# Designing a minibinder against a bacterial azoreductase

A tryptophan sits in a loop just beyond a largely hydrophobic strand of our target, a bacterial FMN-dependent NADH-azoreductase. That strand, with the loops and helices around it, is the site for a 63-residue minibinder. Every structure and outcome here comes from computational prediction and assessment of the interface, not from experiment.

Target sequence: MTHILIVESSPRGTESASRKLTGKLRERLEMQYPEATIIERDLVKDALPQLDQPTLKAISTKDPVEAESLKEAAYLSDQLVDELMMSDLLVIACPMWNFGIPPSLKAWIDYVVRAGKTFNYAGAG

Starting binder: MSKLEKNLKVYLIFSDGGEVYLFPFNIKIKNIPKLAKKIKRLARQVKDKKVIKDEDGIIIEVD

Modelled complex:
């Protein structure tokens, strides 16, 4: 079974051309993979809390006791990591007005970059 | 370990305010920390690369 994750960070409303293209792509994927599970993560509709550096570091801790006060952020990160790790296809929709990553998409990336889950440190190198 | 070597097929849809583009590429899970840099690079290359629209107007990068 194919797993598809759609991460939407495009503005709603007047910028619907991007969302329209995402919808057309979803329809084509549904035809190509009729048994696929599709998860949509709309970062504009349901914004993720932004992570500062202390929070980002804390959710990467391996010590559950140290992370207890930040459990909500860690739990959310675990959910997003699970969605990503299950996926065979990832659709990312983002506006790039100034060649910058939208803050909402950057937040999603910060949540899914987890040492020991989505990457491992290489040795010295 | 085998999960980190998993290839993830990515469809990047982005808008520069005038056009909407679709860029397919592959990334291994272990390279997700580099995803933002990859997206920025692709967006900068759009004016220097030929992209092809399909019959619905979706822009697809040629190999």

The binder's first strand pairs with the target backbone from D88 to M96. Its helix lies against target I92, I101 and I109, an early loop meets target T118 and F119, and its later strands approach the target helix bearing L21 and R28. Each round mutates the running best, initially the starting binder, and is compared with it.

## The edges of the interface

What does D16Y do in the loop after the binder's first strand?

Prediction: affinity is about the same. The aspartate only grazes target M96 and W97, whereas the tyrosine rests against target F99, as binder K47 now does too. Aromatic rings often pair well, but this meeting brings no evident benefit, and D16 stays.

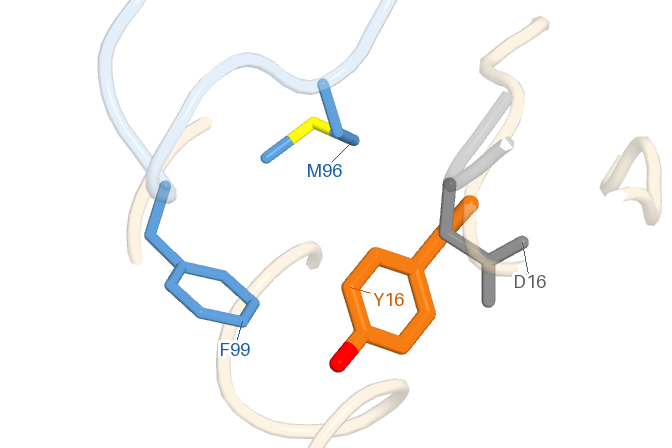
Binder mutation D16Y near target M96 and F99, with the old side chain gray, the new one orange and target residues blue, as in all the close-ups. Throughout, dashed lines are the polar contacts of just the one model drawn; the text counts only contacts that most of the models share.

How about E61V, in the binder's fourth strand?

Prediction: the design ranks better and becomes the running best. Neither side chain has a steady contact with the target, and binder S15 even loses its backbone hydrogen bond to target M96. Valine suits strands and may steady the binder's fold, but the contacts do not explain the gain.

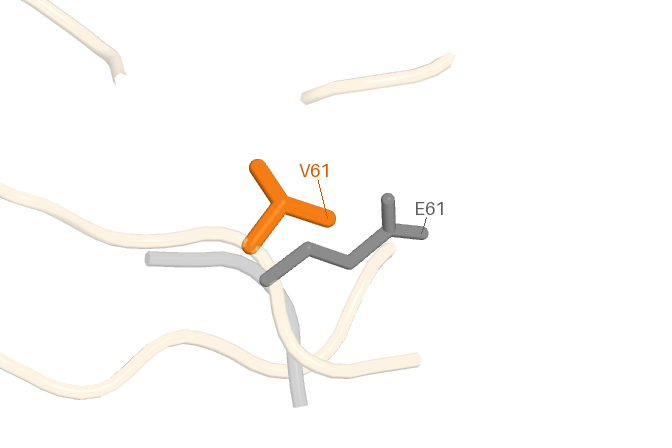
Binder mutation E61V, with no target residue close enough to draw.

## The early loops and the helix

What follows from K6I/L35I, one in a loop and one in the helix?

Prediction: no real change, so neither is kept. Isoleucine gives up the hydrogen bonds from binder K6 to the backbone of target M85 and S87. At binder position 35, the side chain keeps target I109 but loses I92, which binder V10 also leaves. The S15 bond to target M96 returns, perhaps offsetting these losses.

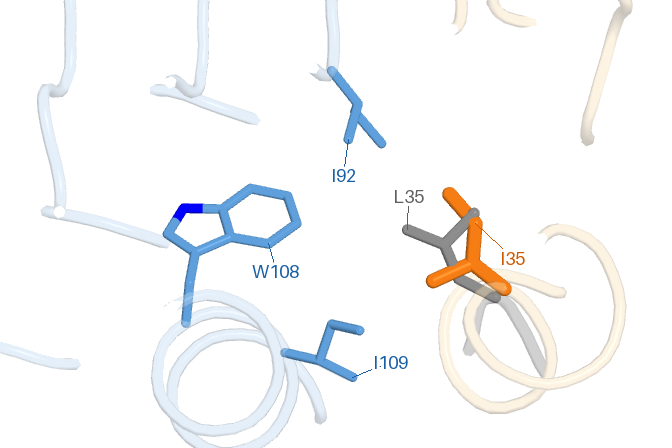
Binder mutation L35I beside target I92, W108 and I109.

Where does the double loop mutation L4K/K30R leave us?

Prediction: level with the running best, which stands. Lysine retains the leucine's contacts with target T118, F119 and N120 and adds K117. Binder residue 30, previously just brushing the target, forms a backbone hydrogen bond with T118, an interaction that does not use arginine's charge.

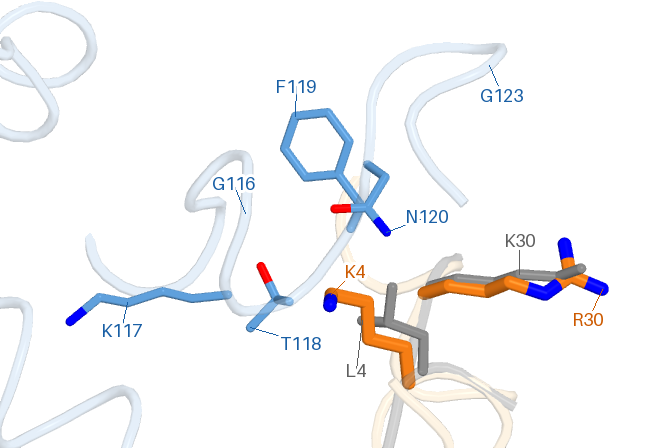
Binder mutations L4K/K30R along the target stretch from G116 to N120, with G123 nearby.

And L4M on its own?

Prediction: affinity again holds steady, and L4 remains. Methionine extends the contact to target G116 and K117, and binder K30 makes the T118 backbone bond without being mutated. Position 4 seems to accept various long side chains, with little reward for reaching farther.

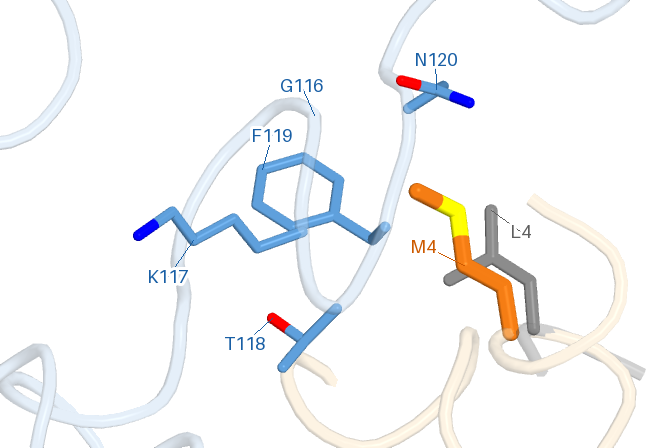
Binder mutation L4M against target residues G116 to N120.

## The paired strands

What happens with L8E, early in the binder's first strand?

Prediction: a large loss, and the mutation is dropped. Leucine nestles against target S87, D88, L89 and L90, while glutamate keeps only a faint contact with D88. The binder shifts, parting its L4 from target T118 and F119 and its K6 from the M85 backbone. A negative charge is probably unwelcome among leucines and next to an aspartate.

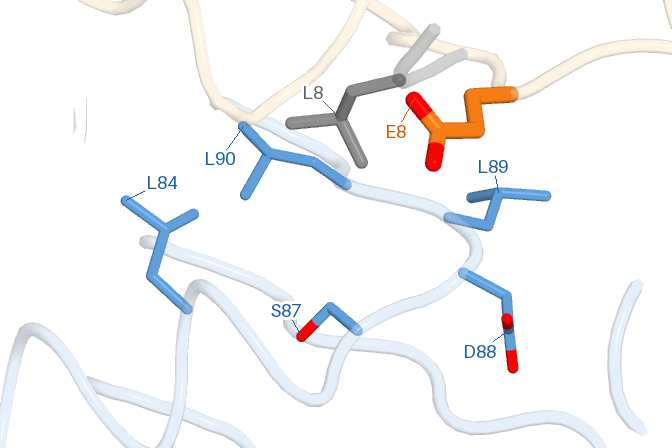
Binder mutation L8E among target L84, S87, D88, L89 and L90.

Does V10I, farther along that strand, make a difference?

Prediction: the ranking is essentially unchanged, so V10 stays. Both residues touch target L90 and I92. Both are branched, hydrophobic and comfortable in strands, and the extra carbon finds no new partner.

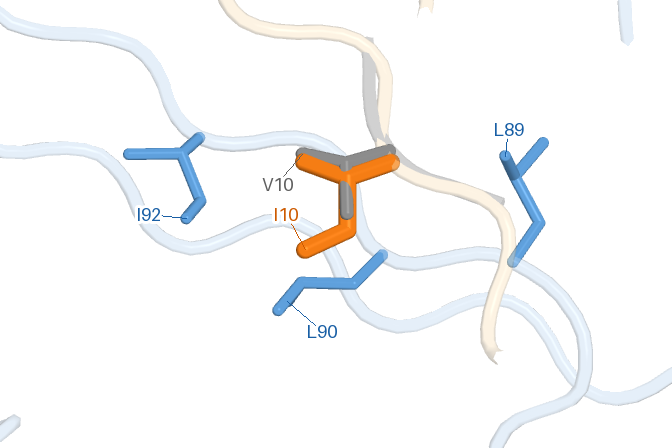
Binder mutation V10I beside target L89, L90 and I92.

What if L12G removes a side chain from the strand altogether?

Prediction: a comparable binder, which is not carried forward. Leucine leans on target I92, which glycine hardly reaches, and binder K9 loses contact with target L89. Meanwhile binder S15 gains backbone bonds to target C94 and M96. Either that pairing compensates or the leucine contributes little.

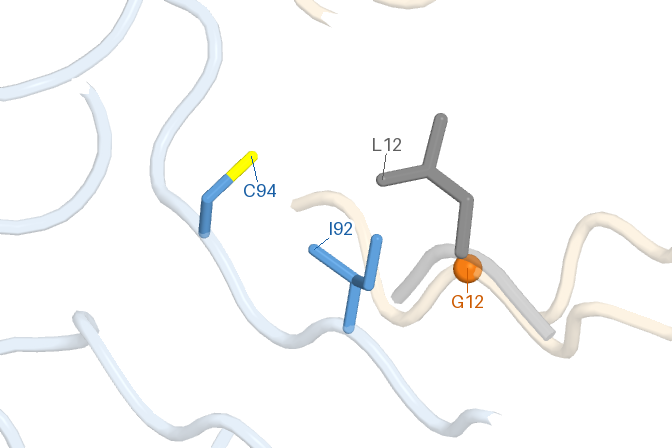
Binder mutation L12G near target I92 and C94.

## Facing the target's helix

How does L22H/D56P fare, in the binder's second strand and a late loop?

Prediction: affinity is lower, and both are discarded. Histidine loses the leucine's faint touch on target L25, and proline cannot keep the salt bridge from binder D56 to target R28. Binder I13 also slips from target T22 and A93. The missing charge pair is a plausible cause, though either mutation could be responsible.

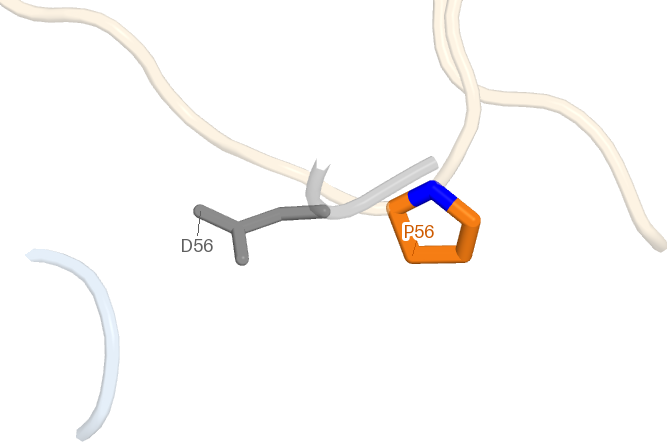
Binder mutation D56P, with the old binder laid onto the new pose and no target residue close enough to draw.

What about D56W/I58E, in that loop and the strand after it?

Prediction: a poorer binder, leaving the running best in place. Tryptophan lies against target L25 and R28 but gives up the salt bridge, and glutamate abandons the hydrophobic contact between binder I58 and target L21. Both designs lacking D56 rank worse, which suggests its charge helps, but each carries a second mutation.

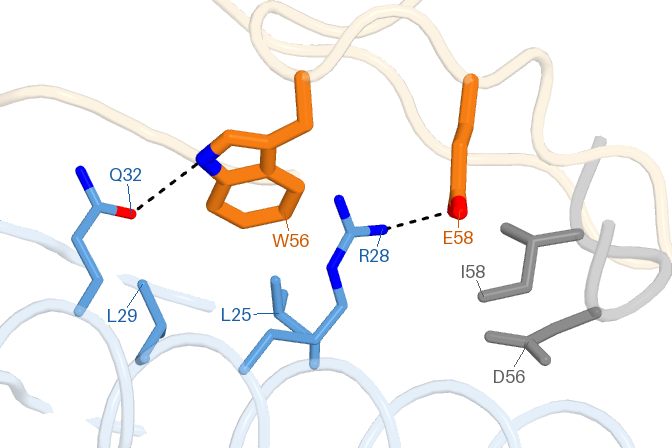
Binder mutations D56W/I58E near target L25, R28, L29 and Q32, with the old binder laid onto the new pose.

## The binder's helix and its approach

What comes of K30G, just before the binder's helix?

Prediction: neither gain nor loss, and K30 is retained. Glycine skims target T118 and F119 much as lysine does, and binder I32 picks up T118. Taken with the arginine variant, this suggests the side chain at position 30 matters little.

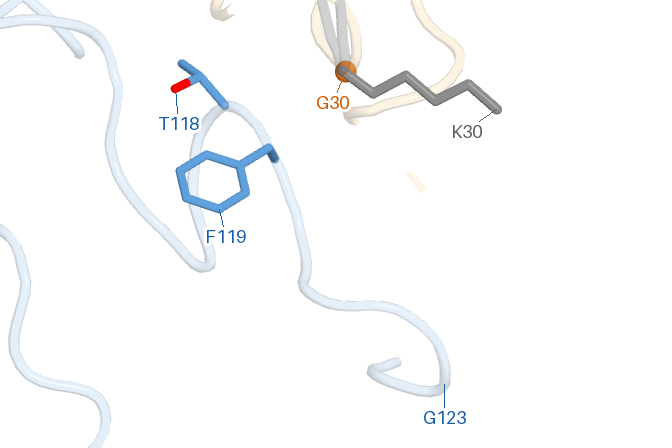
Binder mutation K30G near target T118, F119 and G123.

What is the effect of A36Q/A43M, two turns apart on the helix?

Prediction: affinity is higher, and this pair joins E61V in the running best. Binder A36 scarcely reaches target I101 and I109, whereas glutamine settles against I101 and K106. Methionine keeps the contact of binder A43 with target W97 and adds C94. Longer side chains appear to fill space the alanines leave open, although we cannot divide the credit.

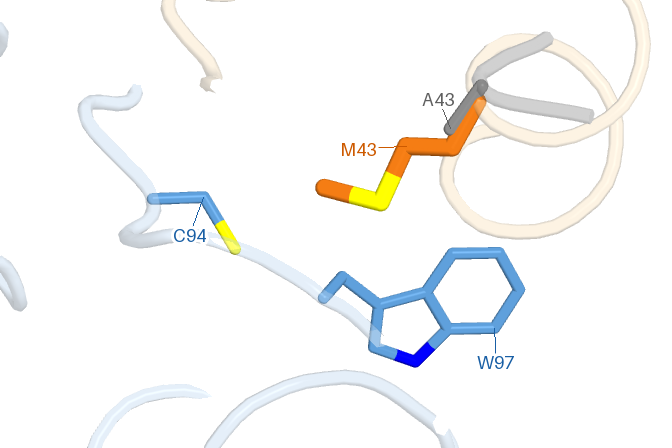
Binder mutation A43M beside target C94 and W97.

Now suppose both become leucine, Q36L/M43L?

Prediction: the design ranks worse, so Q36 and M43 stay. Binder L36 touches target I109 as well as I101 and K106, but L43 keeps only W97 and loses C94. Binder L35 also comes away from target I92. Leucine's branched shape may fit less well than the more flexible side chains, at one position or both.

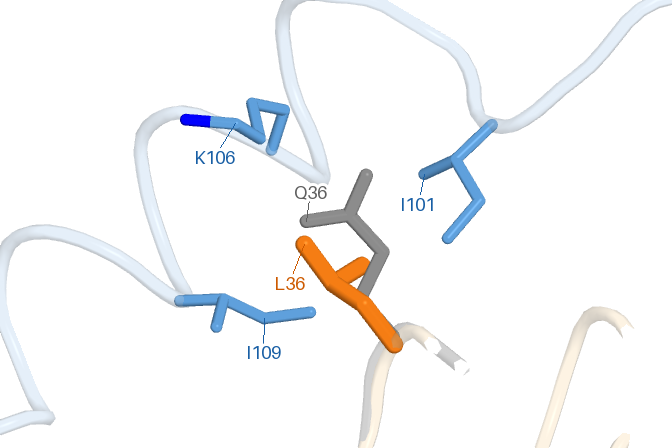
Binder mutation Q36L among target I101, K106 and I109.

## Across the binder's sheet and loops

How does the binder respond to F14E, late in its first strand?

Prediction: affinity is far lower, and F14 is kept. The phenyl ring lies against target C94, while glutamate contacts M96 instead. Binder I39 loses target I92, and binder M43 loses W97. The ring probably supports a hydrophobic cluster joining strand, helix and target, where a charge would be costly to bury.

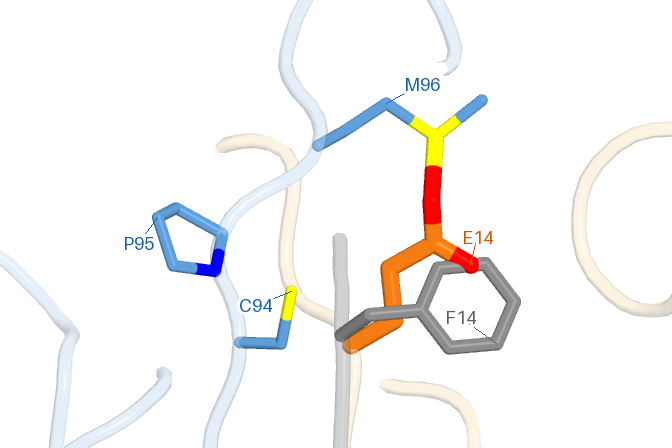
Binder mutation F14E beside target C94, P95 and M96.

What do we get from K6F/D16T, at either end of that strand?

Prediction: much the same rank, and neither is adopted. Phenylalanine replaces the hydrogen bonds of binder K6 with a glancing approach to target S87 and D88. Threonine touches target M96, where the aspartate now has no steady partner. As with K6I, losing the lysine seems tolerable, at least alongside another mutation.

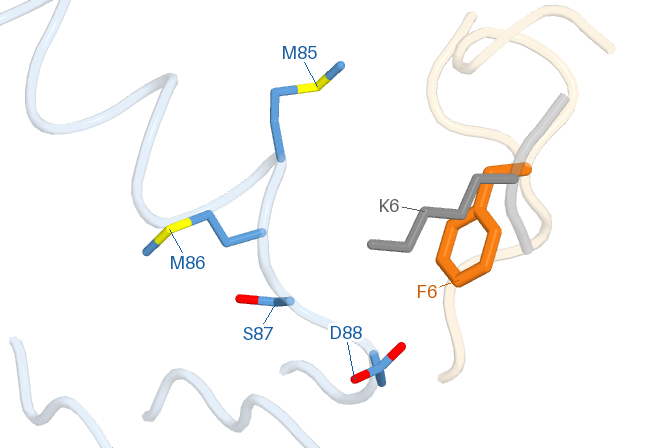
Binder mutation K6F near target M85, M86, S87 and D88.

What does one extra carbon do in D54E, on the binder's third strand?

Prediction: a large loss, so D54 remains. Aspartate forms a salt bridge with target R28, but glutamate, with the same charge, has no steady target contact. Binder M43 also moves from target W97 to I101. The charge pair seems to depend on exact reach, though the longer side chain may disturb the binder more widely.

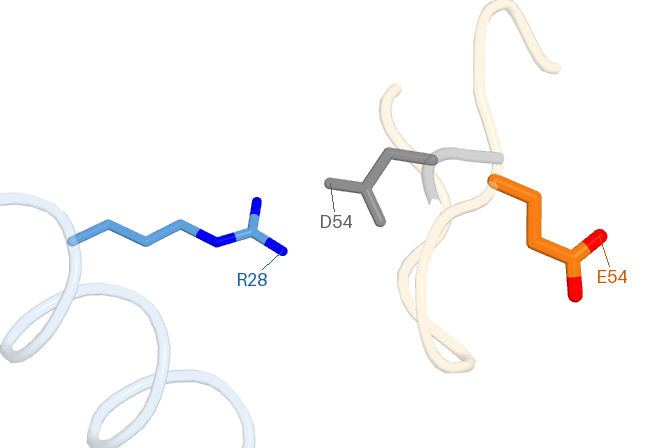
Binder mutation D54E and target R28.

And S15T/L35F, in the first strand and the helix?

Prediction: a poorer binder, and the running best holds. Threonine turns the serine's marginal contacts into a touch on target S18 and a hydrogen bond to the P95 backbone. Phenylalanine adds target L90 and W108 to I92 and I109. Yet binder V10 and I39 both lose target I92, so the ring may crowd its neighbours, although S15T could also contribute.

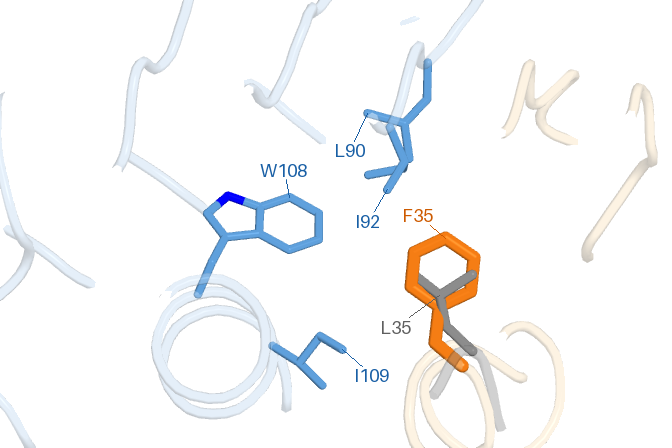
Binder mutation L35F among target L90, I92, W108 and I109.

## What this target wants

The overall best design carries A36Q/A43M/E61V. It ranks far better than the start, and its interface is predicted with confidence.

Final binder: MSKLEKNLKVYLIFSDGGEVYLFPFNIKIKNIPKLQKKIKRLMRQVKDKKVIKDEDGIIIVVD

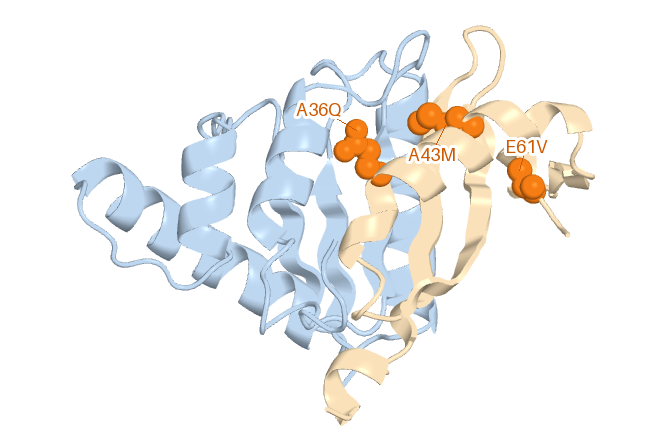
The final complex, with the target pale blue, the binder pale orange and the side chains that differ from the start as orange spheres.

The predictions favor a binder strand paired with the target backbone from D88 to C94, with hydrophobic side chains at binder L8 and F14. Binder Y11 and I13 also line this interface, but were never varied. On the helix, the favored combination is Q36 against target I101 and K106 with M43 against C94 and W97, while position 35 appears suited to a medium aliphatic residue. Target R28 is best met by aspartate at binder position 54 and probably at 56, with I58 beside target L21. Valine is preferred to glutamate at binder position 61, for reasons the contacts do not reveal.

Binder positions 4, 6, 10, 12, 16 and 30 tolerate the changes tried without predicted gain. The predictions argue against glutamate at 8, 14 or 54, against leucines at both 36 and 43, and, less certainly, against replacing D56 or putting a bulky ring at 35.